Mutations in a minibinder against a cupin domain-containing protein

The target, a cupin domain-containing protein from Gammaproteobacteria, has the sequence: MKSLFWRFLAKLLARPSVADWIIKRAQRTPYDHLAIADGSRIIRLPHDTALWPGDSWYMRRWWFLRFGRLQIRVHHILLADIGRDMHDHPWQFRTFILRGGYLEAREQAGGVRRRMRLPGTTAAMHRGEFHRIAKVAPDGAWTLFVTWGQRQGWGFKSPAGAVIPHEEYGA

The starting binder, 84 residues long, has the sequence: DKTAQVDVVYSDDKVTVTTLADGKKKVYSKSLDDASEDDDDDLELEFELPLPDPKSGGTKTYTLIVPVPSTPEDTSFNFTLDLQ

Predicted structure:
Amino acid sequence: MKSLFWRFLAKLLARPSVADWIIKRAQRTPYDHLAIADGSRIIRLPHDTALWPGDSWYMRRWWFLRFGRLQIRVHHILLADIGRDMHDHPWQFRTFILRGGYLEAREQAGGVRRRMRLPGTTAAMHRGEFHRIAKVAPDGAWTLFVTWGQRQGWGFKSPAGAVIPHEEYGA
Amino acid sequence: DKTAQVDVVYSDDKVTVTTLADGKKKVYSKSLDDASEDDDDDLELEFELPLPDPKSGGTKTYTLIVPVPSTPEDTSFNFTLDLQ
Repeated sequence: MKSLFWRFLAKLLARPSVADWIIKRAQRTPYDHLAIADGSRIIRLPHDTALWPGDSWYMRRWWFLRFGRLQIRVHHILLADIGRDMHDHPWQFRTFILRGGYLEAREQAGGVRRRMRLPGTTAAMHRGEFHRIAKVAPDGAWTLFVTWGQRQGWGFKSPAGAVIPHEEYGA
Repeated sequence: DKTAQVDVVYSDDKVTVTTLADGKKKVYSKSLDDASEDDDDDLELEFELPLPDPKSGGTKTYTLIVPVPSTPEDTSFNFTLDLQ
């Protein structure tokens, strides 16, 4: 199964020296970060923005590699979801947990299932599933986020109707 | 709003989950050999944790799924679980 390859790669990427190198390398190439404004709104800001008092970084983002349709990002997830569902777009996304971790909640038949996402694990993003981050480790969760194909970045897009825009999501 | 403190401890041959809720401490252990594959083909252990149910005043089972590393190390994690 392909899962043996992904599991092996996930363990390799979570080795402290490898994870640290990936994170440090990616930090040379930052791009816009996601912040929580007014306690609930997710907004996209330039990575070097000085936040207003009371605002917090939700997710910091860096490029690691861009090679044709293969795009690899490093994410530093800092906060749990704040009572609104995040939409996953399940097209060829795969995440690897490098450091820290988070508790993911998923609603299914039979109730809510809670899954620990810890260093050395990986997950493919599945179509139509609703996930939320219920808790984040004290120093956040560092992840390698891999996409292949036309849809780029995580679940928010600017085209009308395809993504929850900043104004509609938090308003 | 009720909470439970959850500690997850990895050792050489098992995972131990300890819950503390309403002053009551409970301990659950599972061998790493009991791990199963999930949809993403990761090895994992599933714990069913009876914890207080604020709505009914009784207990409710909370499902906690923990991954199993291929090379287990002594590690621990703790977090607060919001009970509903």

The site centers on a target strand running from R113 to R117, together with nearby L103, L118, T121 and K135 and a helix bearing S3 and R7. In the starting design, the binder's sixth strand pairs with the target strand, hydrophobic side chains gather around target M116, and acidic ones face the target's basic residues. All structures and outcomes here come from computational modelling and, though plausible, have not been checked by experiment. Each step mutates the baseline, the best design so far, and is compared with it.

Step 1, E to R at position 37, leaves the ranking about the same. Binder E37, in the fourth strand, only grazes target R7. The arginine brings a like charge close to R7, but it replaces no firm contact, which may explain the tolerance. The starting design remains the baseline.

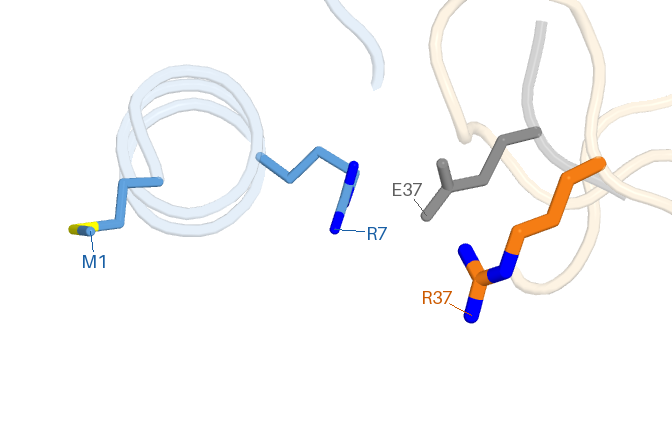
E to R at binder position 37 near target M1 and R7, with the old side chain gray, the new one orange and target residues blue. Dashes in these pictures mark polar contacts in a single prediction; only those that persist from model to model count as bonds in the text.

In step 2, D to E at position 38 is computed to be neutral. Binder D38 forms a salt bridge with target R115, and the longer glutamate reaches R113 as well. Binder D42 and E44 also gain packing against target T121 and R115, respectively. These added contacts bring no evident benefit, and the mutation is not kept.

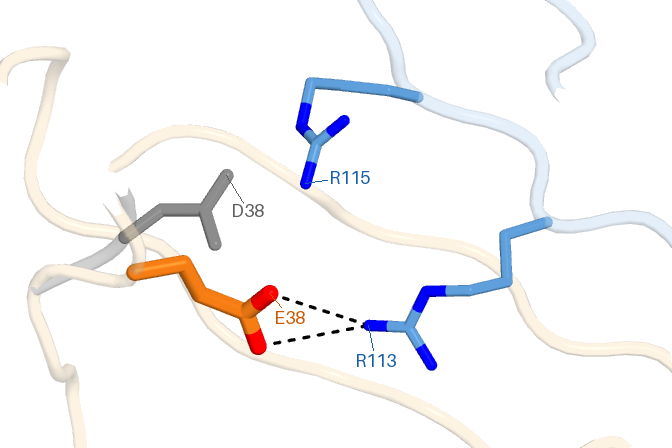
D to E at binder position 38, with target R113 and R115.

Step 3 combines D to W at position 42 with V to D at position 68, and ranks far lower. Binder D42, in the fifth strand, lightly touches target R7, T121 and T122, while loop residue V68 has no steady target contact. The model cannot place the variant with confidence. Tryptophan may be too bulky, or the new charge may disturb the loop; both mutations are dropped.

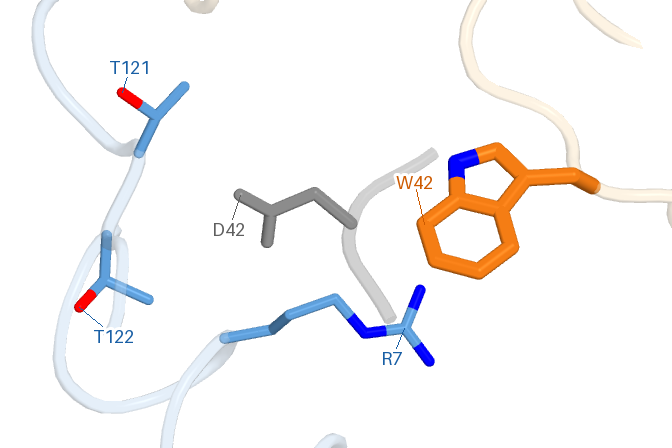
D to W at binder position 42, overlaid on the earlier pose, with target R7, T121 and T122.

Step 4, I to T at position 65 with D to E at position 82, is predicted to weaken binding sharply. Binder I65 lies against target R113 and R115 and makes backbone hydrogen bonds with R114 and M116; binder D82 pairs with target K135. No reliable pose emerges. Threonine offers less nonpolar surface to the arginine stems, a plausible cause, although the change at 82 may contribute. Neither is kept.

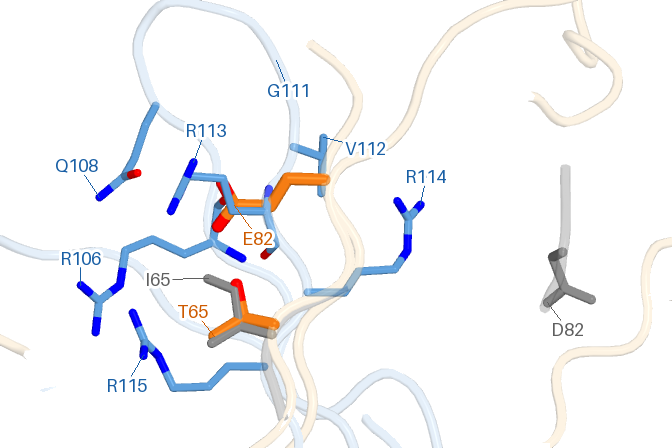
I to T at binder position 65 and D to E at 82, overlaid on the earlier pose, with target residues including R113, R114 and R115.

In step 5, L to A at position 64 is computed to be strongly unfavorable. Binder L64, in the pairing strand, rests on target M116, and with alanine the complex has no dependable pose. This single mutation suggests that the leucine's bulk supports the interface, the binder's own fold, or both. Leucine stays.

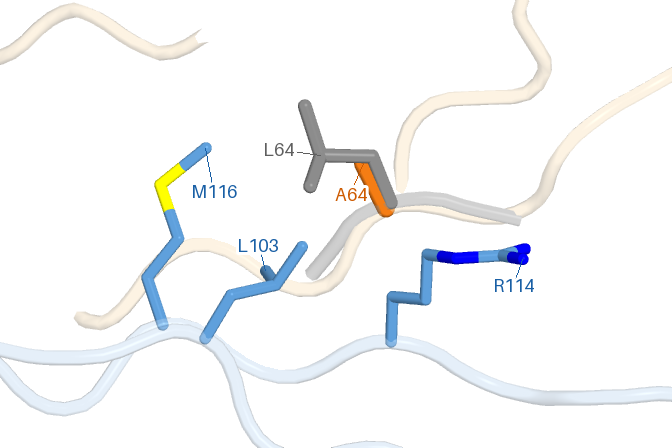
L to A at binder position 64, with target L103, R114 and M116.

Step 6, D to N at position 42, is predicted to strengthen binding. Where the aspartate only brushes the target, asparagine packs against T121 and hydrogen bonds to the backbone of T122. The amide is similar in size but neutral and able to donate a hydrogen bond, which probably suits this spot. Binder D40 also gains a salt bridge with target R117, while binder D41 gains one with R94 and packs against W6. This variant becomes the baseline.

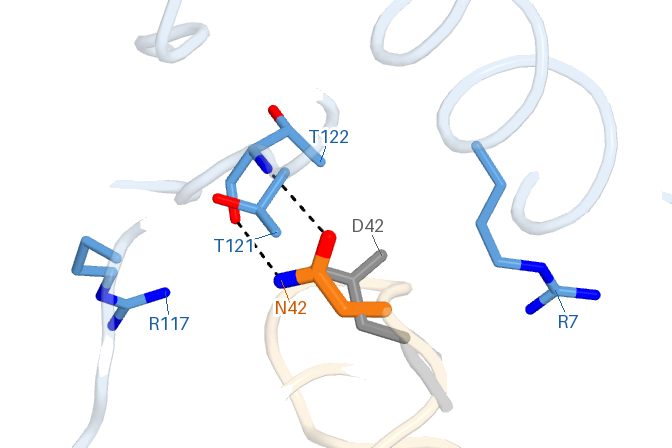
D to N at binder position 42, with target R7, R117, T121 and T122.

Step 7 introduces D to S at both positions 38 and 40, and ranks far lower. In the baseline, binder D38 pairs with target R115, and loop residue D40 pairs with R117, packs against A123 and makes backbone-mediated hydrogen bonds with R94 and A124. Neither serine holds a steady contact, and the binder adopts a different pose. Losing two charges beside these arginines probably removes an anchor, and the variant is discarded.

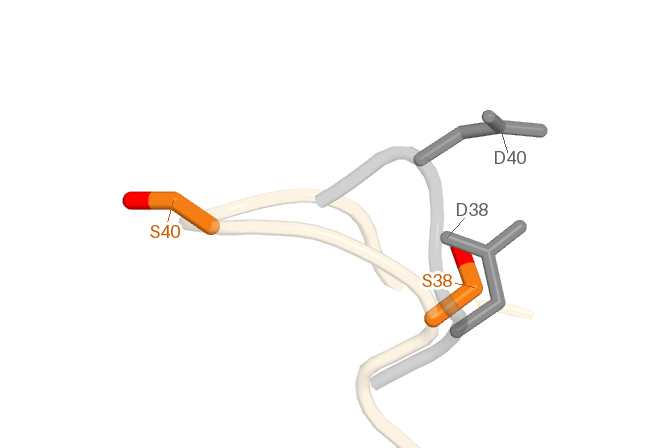
D to S at binder positions 38 and 40, with the old binder overlaid on the new pose and no target residue near enough to draw.

Step 8, V to I at position 66 with L to I at position 81, is predicted to diminish binding. Binder I66 still contacts target M116, but I81, in the seventh strand, only skims R114, against which leucine packs. Binder L64 loses its M116 contact, Y62 settles against R114, and T80 changes how it hydrogen bonds to target K135. Side-chain shape appears to matter even among similar hydrophobic residues, though either mutation could be responsible. Both are dropped.

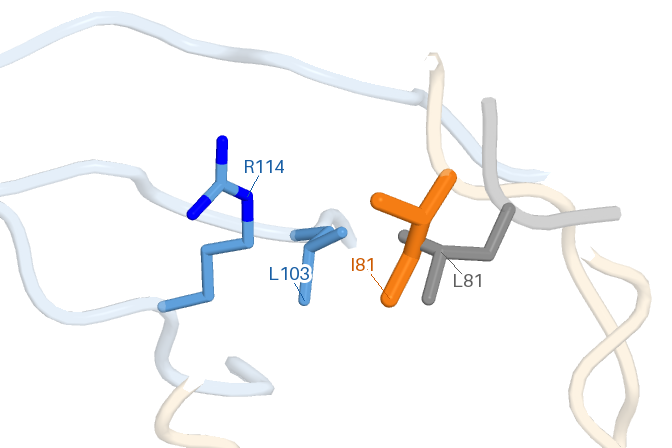
L to I at binder position 81, with target L103 and R114.

In step 9, P to S at position 67 is computed to be highly unfavorable. Binder P67 packs against target M116, L118 and T121. Serine keeps only the T121 packing and adds a backbone hydrogen bond with M116. Binder T63 and L64 lose their packing on target R113 and M116, although F79 gains contact with K135. The proline ring likely supplies nonpolar surface and rigidity that a hydrogen bond cannot replace, so it stays.

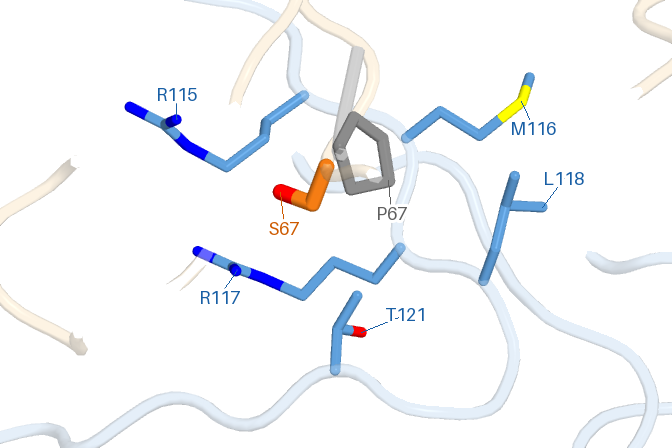
P to S at binder position 67, with target residues including M116, L118 and T121.

Step 10, F to L at position 79, makes little difference to the ranking. Binder F79 spans target L103 and M116, whereas leucine reaches only M116, and binder T80 loses its backbone hydrogen bond to target K135. Hydrophobic contact with M116 seems sufficient here. The baseline is unchanged.

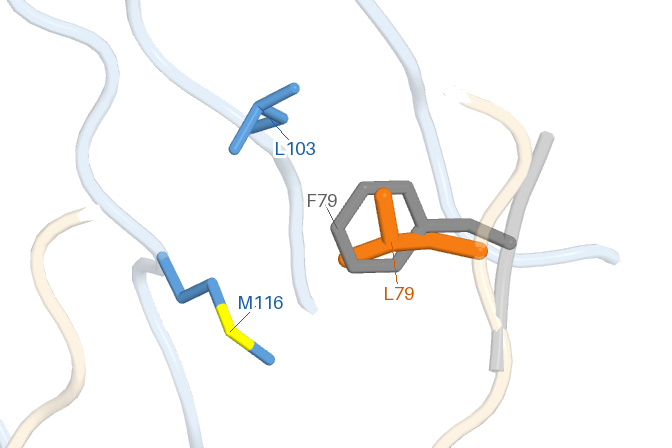
F to L at binder position 79, with target L103 and M116.

Step 11 pairs Y to M at position 10 with D to E at position 39, and is computed to be neutral. In the binder's first strand, methionine packs against target L118, which the tyrosine now only grazes. Loop residue D39 has no steady contact, while glutamate forms a salt bridge with target R106 but also approaches target E129, so attraction and repulsion may cancel. Binder Y62 gains packing on R114. Neither mutation is kept.

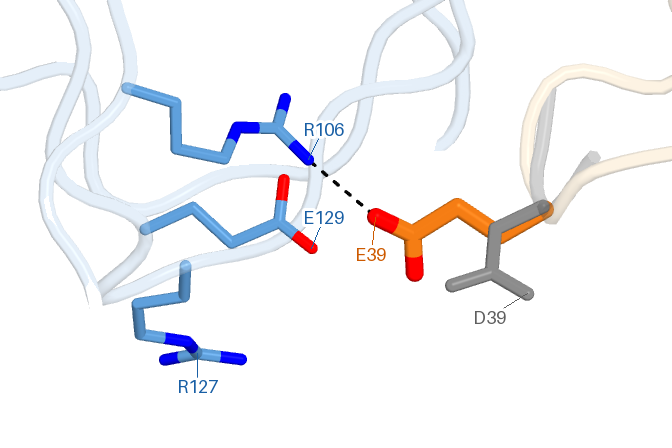
D to E at binder position 39, with target R106, R127 and E129.

Step 12, E to L at position 46 with D to N at position 82, ranks lower. Binder E46 and D82 form salt bridges with target R113 and K135, respectively. Leucine makes only marginal contact with R113, and asparagine has no steady partner. The lost charge pairs probably explain the result, though their shares are unknown, and both acids stay.

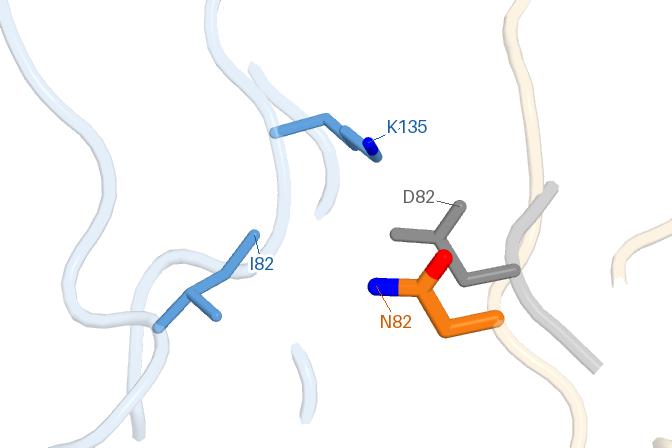
D to N at binder position 82, with target I82 and K135.

In step 13, D to K at position 12 has little predicted effect on binding. Neither residue in this binder loop contacts the target steadily, which likely explains why reversing the charge is tolerated. Binder D41 gains a backbone hydrogen bond to target S3, but the baseline stands.

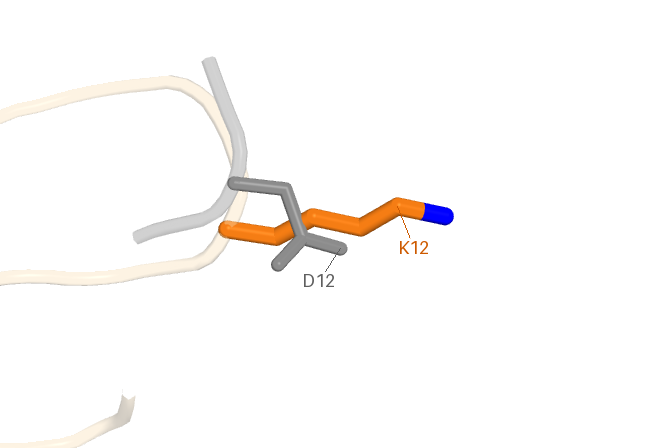
D to K at binder position 12, with no target residue near enough to draw.

Step 14, D to I at position 40 with L to H at position 64, is predicted to diminish binding greatly. Isoleucine cannot reproduce the salt bridge between binder D40 and target R117, and histidine puts a polar ring where leucine meets target M116. The model finds no trustworthy pose. Either change could account for this, and both are discarded.

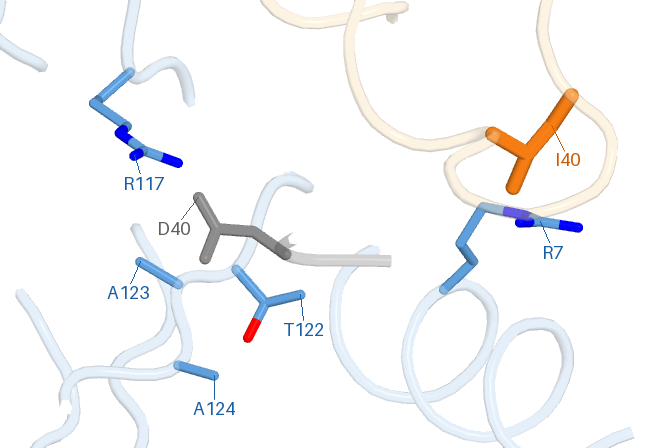
D to I at binder position 40, overlaid on the earlier pose, with target R7, R117, T122, A123 and A124.

Step 15 combines L to Q at position 64 with S to P at position 70, and is computed to be unfavorable. Glutamine trades packing on target M116 for a hydrogen bond to the R114 backbone. Binder S70, in a loop, packs against target L118, whereas proline only brushes L118 and P119. New contacts from binder Y62, T63 and T71 to target R114, V112 and A14 do not compensate. The result fits a preference for leucine at 64, although the proline may share the cost. Neither is kept.

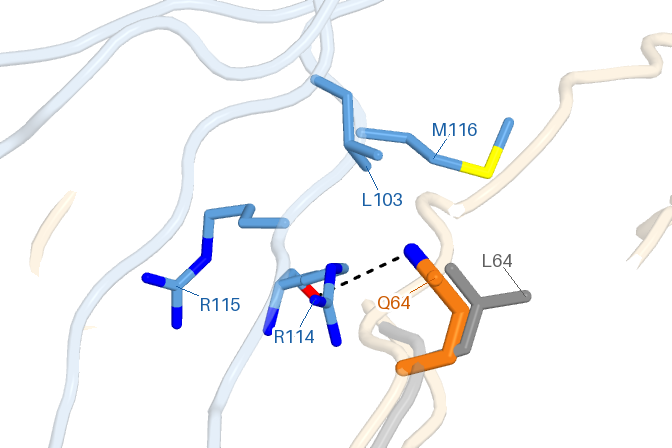
L to Q at binder position 64, with target L103, R114, R115 and M116.

In step 16, Y to V at position 62 ranks about level with the baseline. Valine packs against target R114, which the tyrosine only touches lightly, but binder L81 loses its R114 contact and D82 its salt bridge with target K135. The gain and losses may offset each other, and tyrosine is retained.

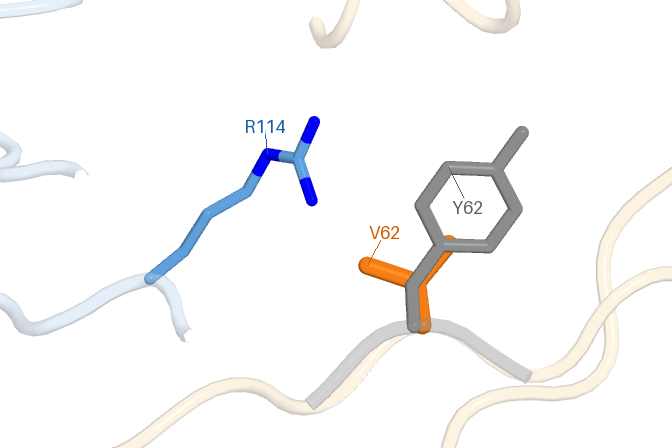
Y to V at binder position 62, with target R114.

Step 17, D to G at position 41 with F to Y at position 77, is predicted to boost binding. Binder D41 contacts target S3, W6 and R7 and forms a salt bridge with R94, while glycine only grazes S3 and R7. Tyrosine preserves the phenylalanine's packing on target M116 and L118. Binder D40 switches its salt bridge from R117 to R94 and gains packing on T122. Glycine's flexibility may let D40 settle better, but the tyrosine could equally contribute. Both mutations enter the baseline.

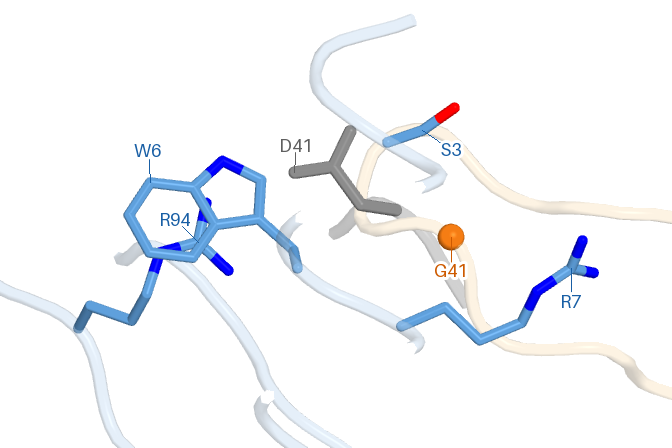
D to G at binder position 41, with target S3, W6, R7 and R94.

Step 18, D to E at position 7 with P to Q at position 72, leaves predicted binding essentially unchanged. Neither binder position contacts the target steadily before or after, consistent with the outcome. Binder S70 gains packing on target K11, and T80 alters its hydrogen bond to target K135. The mutations are not carried forward.

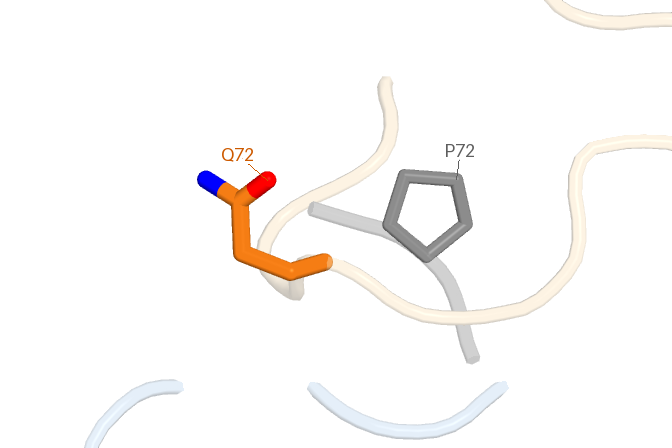
P to Q at binder position 72, with the old binder overlaid on the new pose and no target residue near enough to draw.

The best design overall comes from step 17 and carries D to G at position 41, D to N at position 42 and F to Y at position 77. It ranks far higher than the starting design, and its interface is predicted with confidence. Its sequence is: DKTAQVDVVYSDDKVTVTTLADGKKKVYSKSLDDASEDDDGNLELEFELPLPDPKSGGTKTYTLIVPVPSTPEDTSYNFTLDLQ

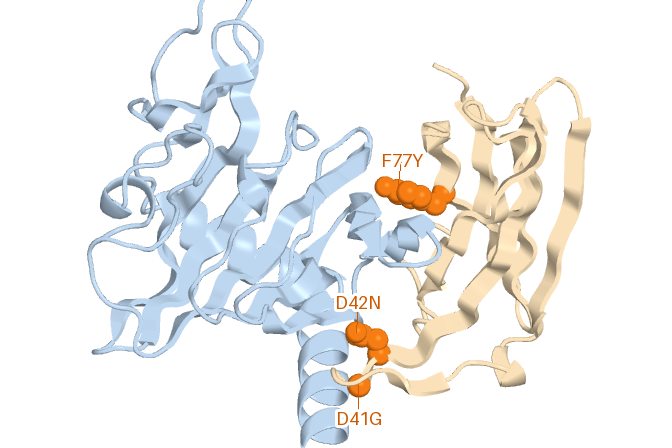
The final complex, with the target pale blue, the binder pale orange and side chains that differ from the start as orange spheres.

For this target, the predictions favor a binder strand that pairs through T63 and I65 with the backbone of target R114 and M116, surrounded by nonpolar side chains. Leucine at 64 and proline at 67 have the clearest support from single mutations. In the best design, binder L64 and L81 pack against target R114 and I65 against R115, while V8, V66, P67, Y77 and F79 cover M116. Position 79 accepts either phenylalanine or leucine.

Around this core, the predictions favor acids at binder positions 40, 44, 46 and 82, facing target R94, R115, R113 and K135, although the evidence comes from paired mutations or, for 44, from contacts alone. They also favor a compact neutral amide at 42 beside target T121 and T122, and glycine at 41 together with tyrosine at 77. They argue against smaller or more polar residues at 64, 65 and 67, and against removing acids in pairs from the target's basic rim. Extra peripheral salt bridges and changes away from the interface bring little predicted gain.